Reading a nanobody interface with lipoprotein NlpC

The target, NlpC from Gammaproteobacteria: MNVPLSSSPSFTNVYKEWKGTPYKLGGTTQKGIDCSAFVQVGFADVLNMQLPRTTAEQARKGKWVDIKALKKGDLVFFKTGRRLRHVGIYMGNSEFLHASTSQGVMISNLKNPYWQRTYWQARRITP

The starting nanobody: EVQLVESGGGVVQPGGSLRLSCVASRITSDDYAMAWYRQTPGNQRDWLATIISGPPPDYADSVKGRFTVSRDNAKNTVYLQMNSLRPEDTALYYCRDVLDDYWGQGTLVTVSS

The two are predicted to dock like this:
């Protein structure tokens, strides 16, 4: 029953495979991917979980988590415009993995002023 | 395992500058994700800056405009240039490998007159 703490797959391995993949609204591949589809990739690969396709649906899954109680694998959500929402995967140490609209797949920090200002909520998804 | 070694800490007057260095002794890669954090006694480590291959560097609001992170690919070294230092910048400064989850031992910066 014992699985090593460092056993693959991991979110850092998902980053290494997908880094630099450009953002494409509605995209699902390494030629272009959007934020919620990238989260689907991460959860399928690392946690063997299926998530809904859209950010809005993902934002209603699991249970709410206070920002001070975040753990690796929690989803972090942002309000990036009047009707625009964004999602990433928390990696610990205020870091999160996401497909950035401007930079593609990358790692950002929740304490960056933009991400702090746009922060909405976090969710913990359990099977 | 990777060893990260910070250096360049010391005592400096308010308004002064320091440059911290972080050398990754066992990893050579043009593919990197490195960050700087700092810590005061009794507090959690505070994120300062991230530099990863590809996008521009990213900064915490408290240091933006005063601190600059950079990397010398040939030396596998990440730098934190700290300008206009203030007493509240006094802390133990850590280099972090984000991808492999390693931390250095830290280098102490004291800003005092």
């Amino acid at each position: 029953m014992n699985v090593p703490l460092s056993s693959s797959p991991s979110f850092t391995n998902v980053y290494k495979e997908w880094k630099g993949t450009p953002y494409k609204l509605g995209g699902t591949t390494q030629k272009g991917i959007d934020c919620s589809a990238f989260v689907q990739v991460g959860f399928a690969d690392v946690l063997n979980m299926q998530l809904p396709r859209t950010t809005a649906e993902q934002a209603r899954k699991g249970k709410w988590v206070d920002i001070k109680a975040l753990k690796k694998g929690d989803l972090v959500f942002f309000k990036t415009g009047r009707r625009l929402r964004h999602v990433g995967i928390y990696m610990g140490n205020s870091e999160f993995l996401h497909a950035s609209t401007s930079q593609g797949v990358m790692i950002s920090n929740l304490k960056n002023p933009y991400w702090q200002r746009t922060y909405w909520q976090a969710r913990r998804i359990t099977p | 395992e990777v060893q990260l070694v910070e250096s360049g800490g010391g005592v400096v007057q308010p308004g002064g500058s320091l440059r911290l260095s972080c050398v990754a002794s066992r990893i050579t890669s043009d593919d990197y994700a490195m960050a700087w954090y700092r810590q005061t006694p009794g507090n959690q480590r505070d994120w300062l800056a991230t530099i990863i291959s590809g996008p521009p560097p990213d900064y915490a609001d408290s240091v933006k405009g005063r601190f600059t992170v950079s990397r010398d690919n040939a030396k596998n070294t990440v730098y934190l240039q700290m300008n206009s230092l203030r007493p509240e910048d006094t802390a133990l400064y850590y280099c972090r490998d984000v991808l492999d989850d390693y931390w250095g031992q830290g280098t102490l910066v004291t800003v005092s007159s």

The target site spans helix residues Thr12, Tyr15, Lys16 and Pro113, strand residues including Glu95, Met106 and Ile107, and loop residues including Lys19, Asn93, Gln103 and Asn112. Both chains are numbered sequentially, without antibody numbering. Every structure and outcome here is computed, with nothing measured in a lab. All replacements are in the binder, each candidate is built on the running best, and only improvements are carried forward.

In CDR3, Arg96 touches target Asn93 and forms a salt bridge with Glu95, while Val98 rests on target Glu95 and Ile107. Does Arg96→Lys + Val98→Thr at least match the running best? No, it is predicted to fall far short, with no reliable pose. Lysine's shorter reach or threonine's polarity could be responsible.

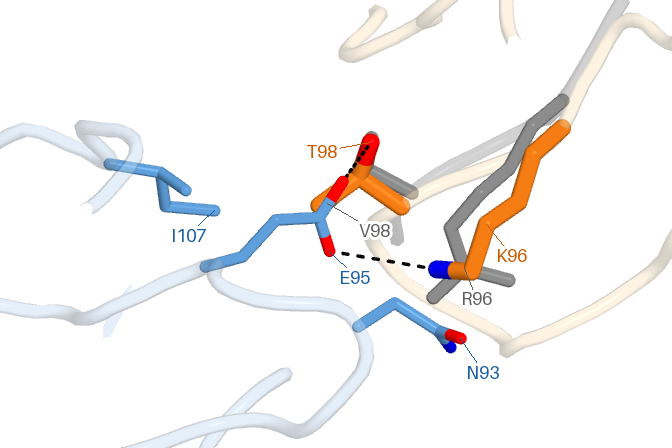
Arg96→Lys + Val98→Thr near target Asn93, Glu95 and Ile107, with old side chains gray, new ones orange and target residues blue. Throughout, dashed lines are the polar contacts of just the one model drawn; a bond that most other predictions lack is treated as absent in the text.

Asp58 in CDR2 hydrogen-bonds to target Asn112, and Val98 covers target Ile107. Does Asp58→Tyr + Val98→Lys give the target a stronger predicted partner? No, a far weaker one, without a dependable placement. A lost hydrogen bond and a charge beside hydrophobic Ile107 are both plausible causes.

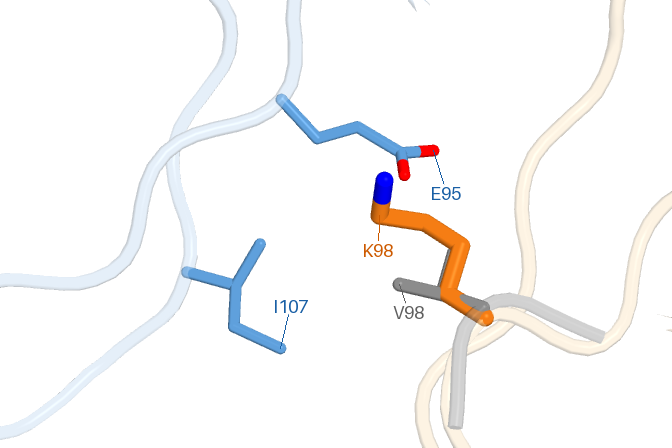
Val98→Lys, overlaid on the earlier pose, near target Glu95 and Ile107.

Pro56 in CDR2 only grazes target Gln103, while Val98 lies against target Glu95 and Ile107. True or false: Pro56→Arg + Val98→Arg would outperform the running best. False, it is expected to underperform badly, and its position is uncertain. Arginine may be too long for valine's space, despite the nearby acid, or losing proline may loosen CDR2.

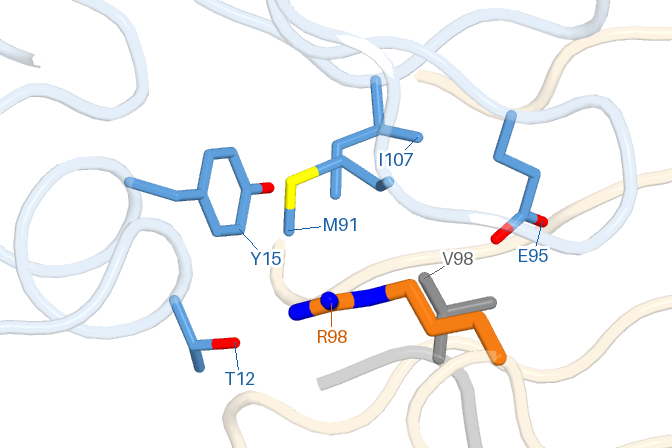
Val98→Arg near target Tyr15, Met91, Glu95 and Ile107.

Asp31 in CDR1 pairs with target Lys19, and Leu99 in CDR3 leans on target Tyr15 and Lys16. Does Asp31→Tyr + Leu99→Phe reach the bar set by the running best? No, the model puts it far below and finds no convincing pose. Tyrosine cannot supply the salt bridge, though the two effects cannot be separated.

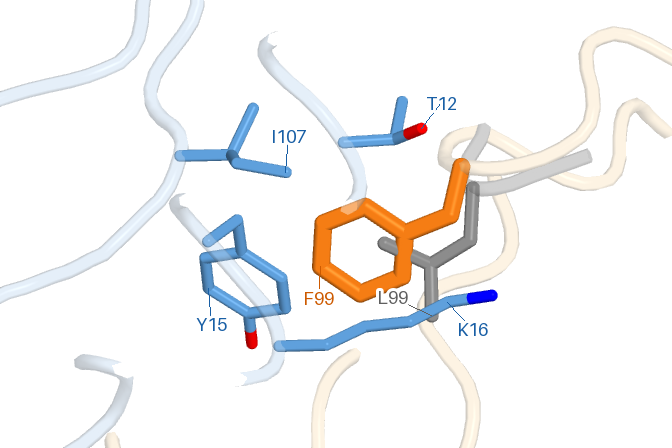
Leu99→Phe, overlaid on the earlier pose, near target Tyr15 and Lys16.

Val98 contacts target Glu95 and Ile107. Does Val98→Ala alone make a stronger predicted partner? No, a weaker one, with no trustworthy pose. Alanine probably leaves too little hydrophobic surface against the target strands.

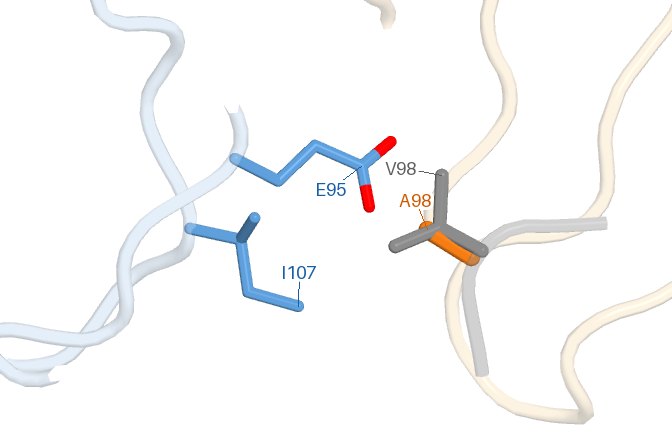
Val98→Ala near target Glu95 and Ile107.

Leu99 meets target Tyr15 and Lys16, while Asp101 in CDR3 just brushes target Asn93. True or false: Leu99→Phe + Asp101→Glu would beat the running best. True, it is predicted to bind better and becomes the running best. Phe99 touches target Phe11, Thr12, Tyr15, Met91 and Ile107, while Glu101 makes no lasting contact. Binder Thr50 gains a hydrogen bond to target Glu95 as Arg96 loses its salt bridge. Broader hydrophobic packing may help, but neither replacement is tested alone.

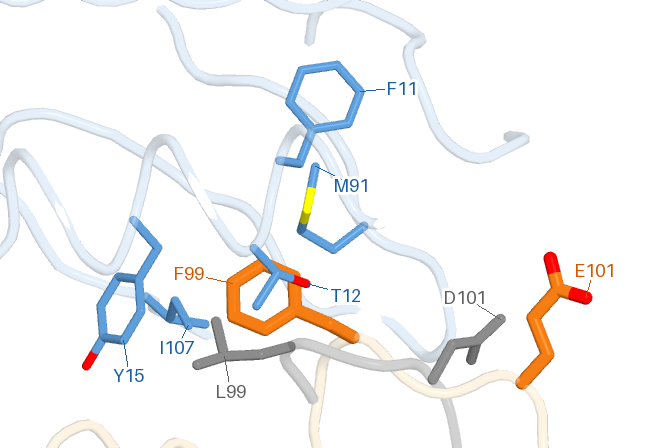
Leu99→Phe + Asp101→Glu, with the old binder overlaid on the new pose, near target Phe11, Tyr15, Met91 and Ile107.

Pro55 in CDR2 sits against target Gln103 and Met106. Does Pro55→Phe hold its own against the running best? Yes, it is predicted to surpass it, and is carried forward. The ring keeps those contacts and reaches target Lys19, to which binder Ser53 gains a backbone hydrogen bond. The Arg96 salt bridge returns as the Thr50 bond goes. A large, flat side chain likely spans this surface better.

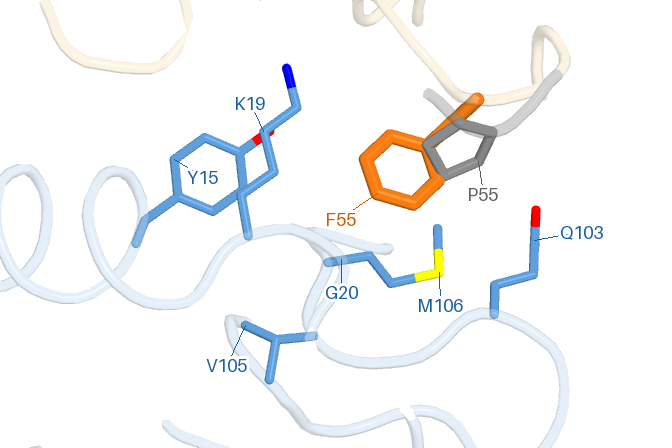
Pro55→Phe near target Lys19, Gln103 and Met106.

Ile52 in CDR2 lightly touches target Tyr15, Lys19 and Ile107, and Phe55 covers target Lys19, Gln103 and Met106. Does Ile52→Val + Phe55→Gln offer a stronger predicted partner? No, a weaker one. Val52 only skims target Tyr15, while Gln55 keeps Met106 and hydrogen-bonds to the Ile107 backbone. That bond apparently cannot offset the reduced packing and the loss of Ser53's bonds to target Lys19.

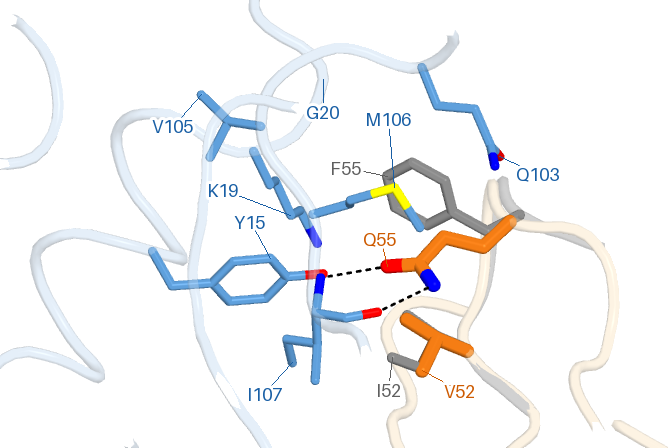
Ile52→Val + Phe55→Gln near target Tyr15, Lys19, Met106 and Ile107.

Arg96 forms its salt bridge with target Glu95. True or false: Arg96→Val would outdo the running best. False, predicted binding is far worse. Val96 has no persistent target contact, and binder Asp58 stops packing against target Asn112. This single replacement suggests that a long, positive side chain matters opposite Glu95.

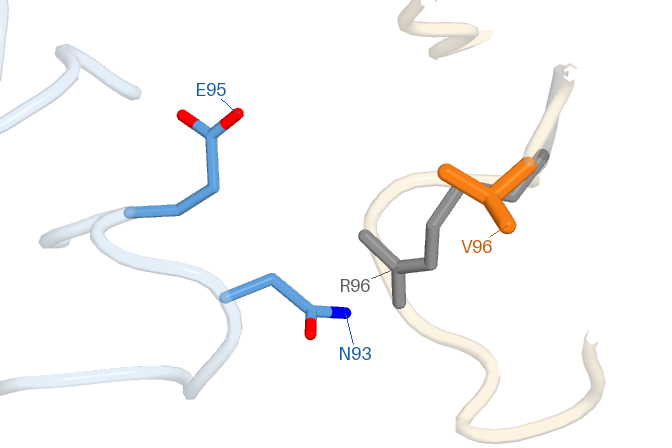
Arg96→Val near target Asn93 and Glu95.

Asp31 pairs with target Lys19, and Val98 rests on target Glu95 and Ile107. Does Asp31→Ile + Val98→Thr keep up with the running best? No, it is expected to fall well behind, with no settled pose. Removing a charge pair and adding a hydroxyl beside Ile107 could each contribute.

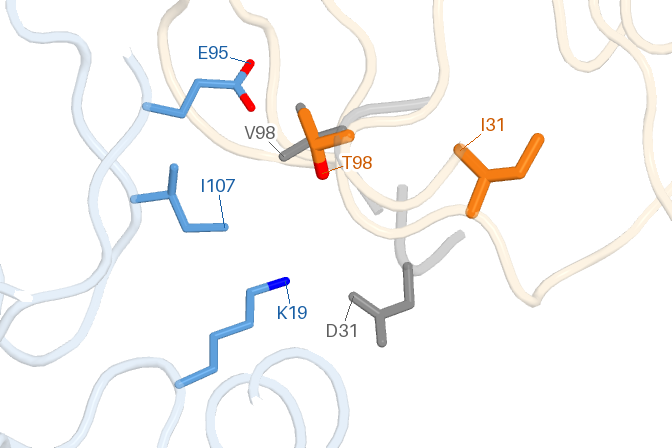
Asp31→Ile + Val98→Thr, overlaid on the earlier pose, near target Lys19, Glu95 and Ile107.

Phe55 spans target Lys19, Gln103 and Met106, and Val98 meets target Ile107. Does Phe55→Tyr + Val98→Ala yield a stronger predicted partner? No, a much weaker one that cannot be reliably placed. Alanine was already unfavorable alone, so tyrosine's share is unclear.

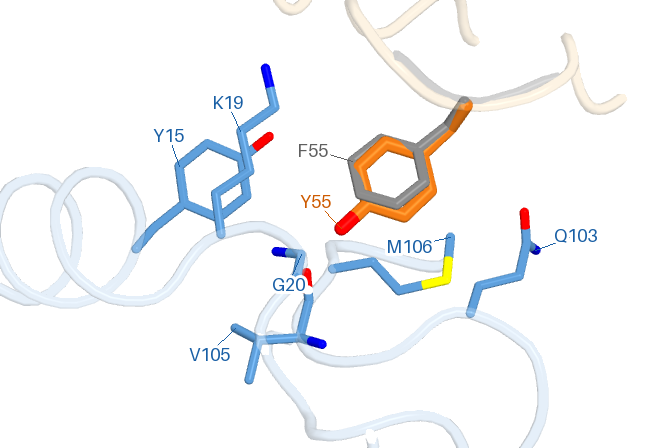
Phe55→Tyr, overlaid on the earlier pose, near target Lys19, Gln103 and Met106.

Phe55 lies across target Lys19, Gln103 and Met106. True or false: Phe55→Ile would outperform the running best. False, it is predicted to underperform. Ile55 keeps target Gln103 and Met106 but misses Lys19, and Ser53 loses its backbone bond there, although binder Ile52 now packs against target Ile107. Hydrophobicity seems insufficient without the ring's reach.

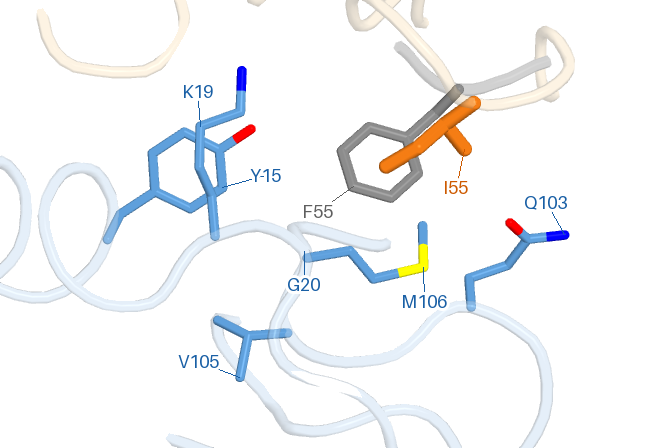
Phe55→Ile near target Lys19, Gln103 and Met106.

Arg96 pairs with target Glu95, and Phe99 touches target Thr12, Tyr15, Met91 and Ile107. Does Arg96→Ser + Phe99→Leu clear the bar? No, it falls far short in the model, with no credible pose. Losing the salt bridge could suffice, given the Arg96→Val result, so leucine's effect remains unknown.

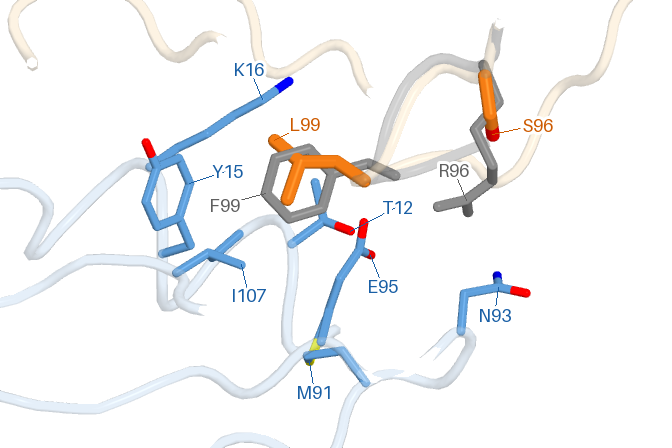
Arg96→Ser + Phe99→Leu, overlaid on the earlier pose, near target Tyr15, Glu95 and Ile107.

Ser53 in CDR2 hydrogen-bonds to target Lys19, and Arg96 pairs with target Glu95. Does Ser53→Tyr + Arg96→Tyr provide a stronger predicted partner? No, a far weaker one, whose placement is doubtful. Tyrosine lacks arginine's charge and may crowd the space serine occupies.

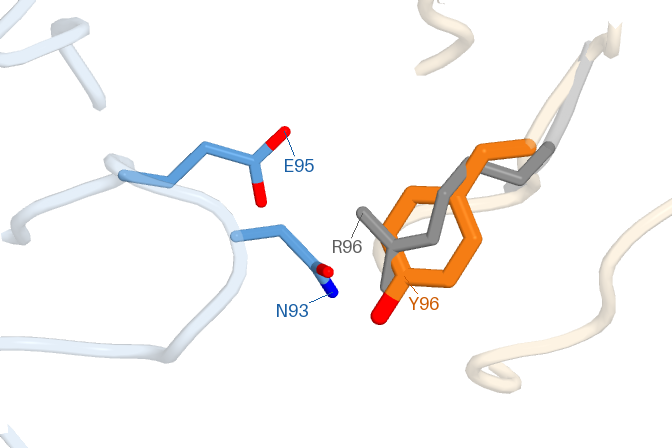
Arg96→Tyr, overlaid on the earlier pose, near target Asn93 and Glu95.

Phe55 contacts target Lys19, Gln103 and Met106, while Val98 contacts target Glu95 and Ile107. True or false: Phe55→Tyr + Val98→Leu would beat the running best. False, it is expected to do far worse, with no reliable pose. Leucine may overfill valine's space, though tyrosine's added hydroxyl could also interfere.

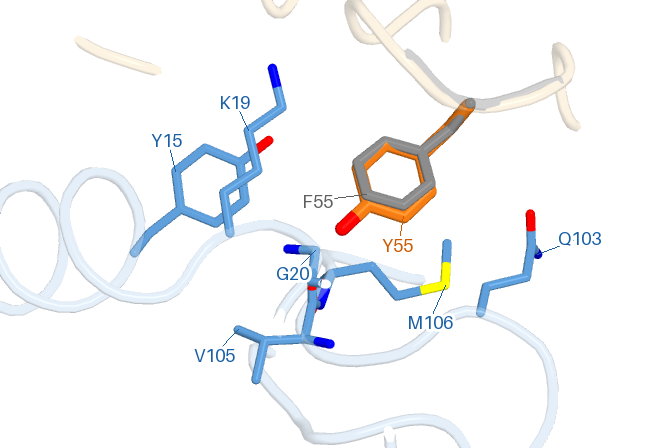
Phe55→Tyr, overlaid on the earlier pose, near target Lys19, Gln103 and Met106.

Asp58 touches and hydrogen-bonds to target Asn112. Does Asp58→Tyr alone at least equal the running best? No, it is predicted to fall far below, without a dependable pose. A bulky ring probably cannot reproduce this short polar contact.

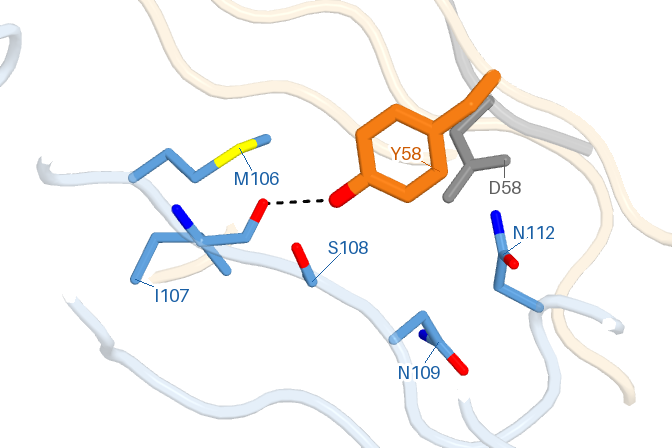
Asp58→Tyr near target Asn109 and Asn112.

Ser53 hydrogen-bonds to target Lys19, including through a backbone bond. Does Ser53→Pro make a stronger predicted partner? No, a much weaker one, with no convincing placement. Proline has neither a hydroxyl nor a backbone NH, so it likely disrupts this bonding and may bend the loop.

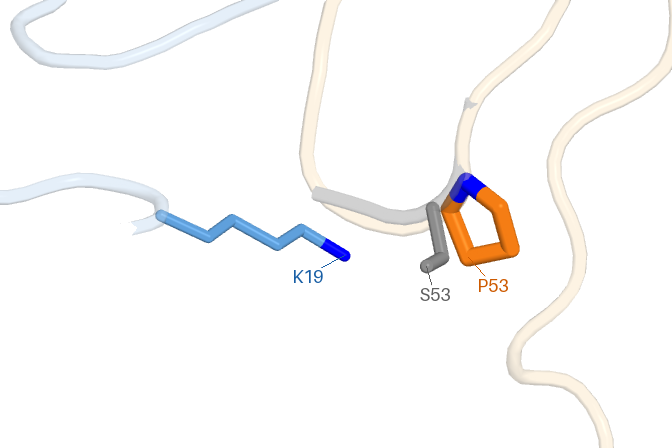
Ser53→Pro, overlaid on the earlier pose, near target Lys19.

Phe99 rests on target Thr12, Tyr15, Met91 and Ile107, while Tyr102 in CDR3 has no lasting target contact. True or false: Phe99→Leu + Tyr102→Met would outperform the running best. True, it is predicted to bind far better and becomes the running best. Leu99 returns to target Tyr15 and Lys16, Arg96 adds packing against target Glu95, and Met102 makes no steady contact. These contacts do not readily explain so large a gain. CDR3 may settle differently, but neither replacement can be credited alone.

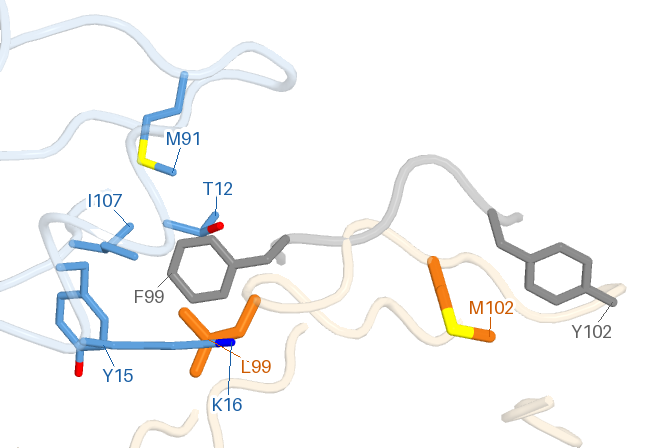
Phe99→Leu + Tyr102→Met with target Tyr15, Lys16, Met91 and Ile107.

That candidate is the best overall. It differs from the start by Pro55→Phe + Asp101→Glu + Tyr102→Met and is predicted to bind far better, with a confidently modelled interface. Its Glu101 now touches target Thr12 and forms a salt bridge with target Lys72.

The final nanobody: EVQLVESGGGVVQPGGSLRLSCVASRITSDDYAMAWYRQTPGNQRDWLATIISGFPPDYADSVKGRFTVSRDNAKNTVYLQMNSLRPEDTALYYCRDVLDEMWGQGTLVTVSS

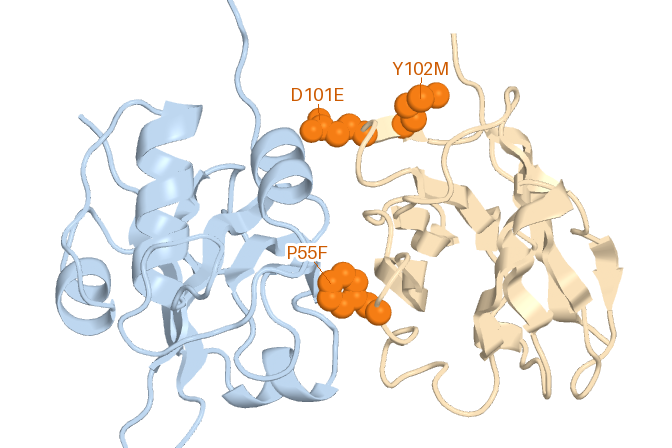
The final complex, with the target pale blue, the binder pale orange and side chains differing from the start as orange spheres.

The predictions favor a binder with a long, positive arginine at 96 opposite target Glu95, a compact hydrophobic valine at 98 against Ile107, and a short, polar aspartate at 58 for Asn112. Around target Lys19, they favor a phenylalanine ring at 55, a hydrogen-bonding serine at 53 and, less certainly, an acid at 31. Leu99 does best alongside Glu101 and Met102, although phenylalanine can also fit at 99. Binder framework residues Tyr37 and Trp47 contact the target around Asn93 and Asn112 respectively, but remain untested.

The predictions argue against removing the charge at 96, shrinking 55 or 98, and placing proline at 53 or tyrosine at 58. Larger or more polar residues at 98 also look unfavorable, though they appear only alongside other replacements.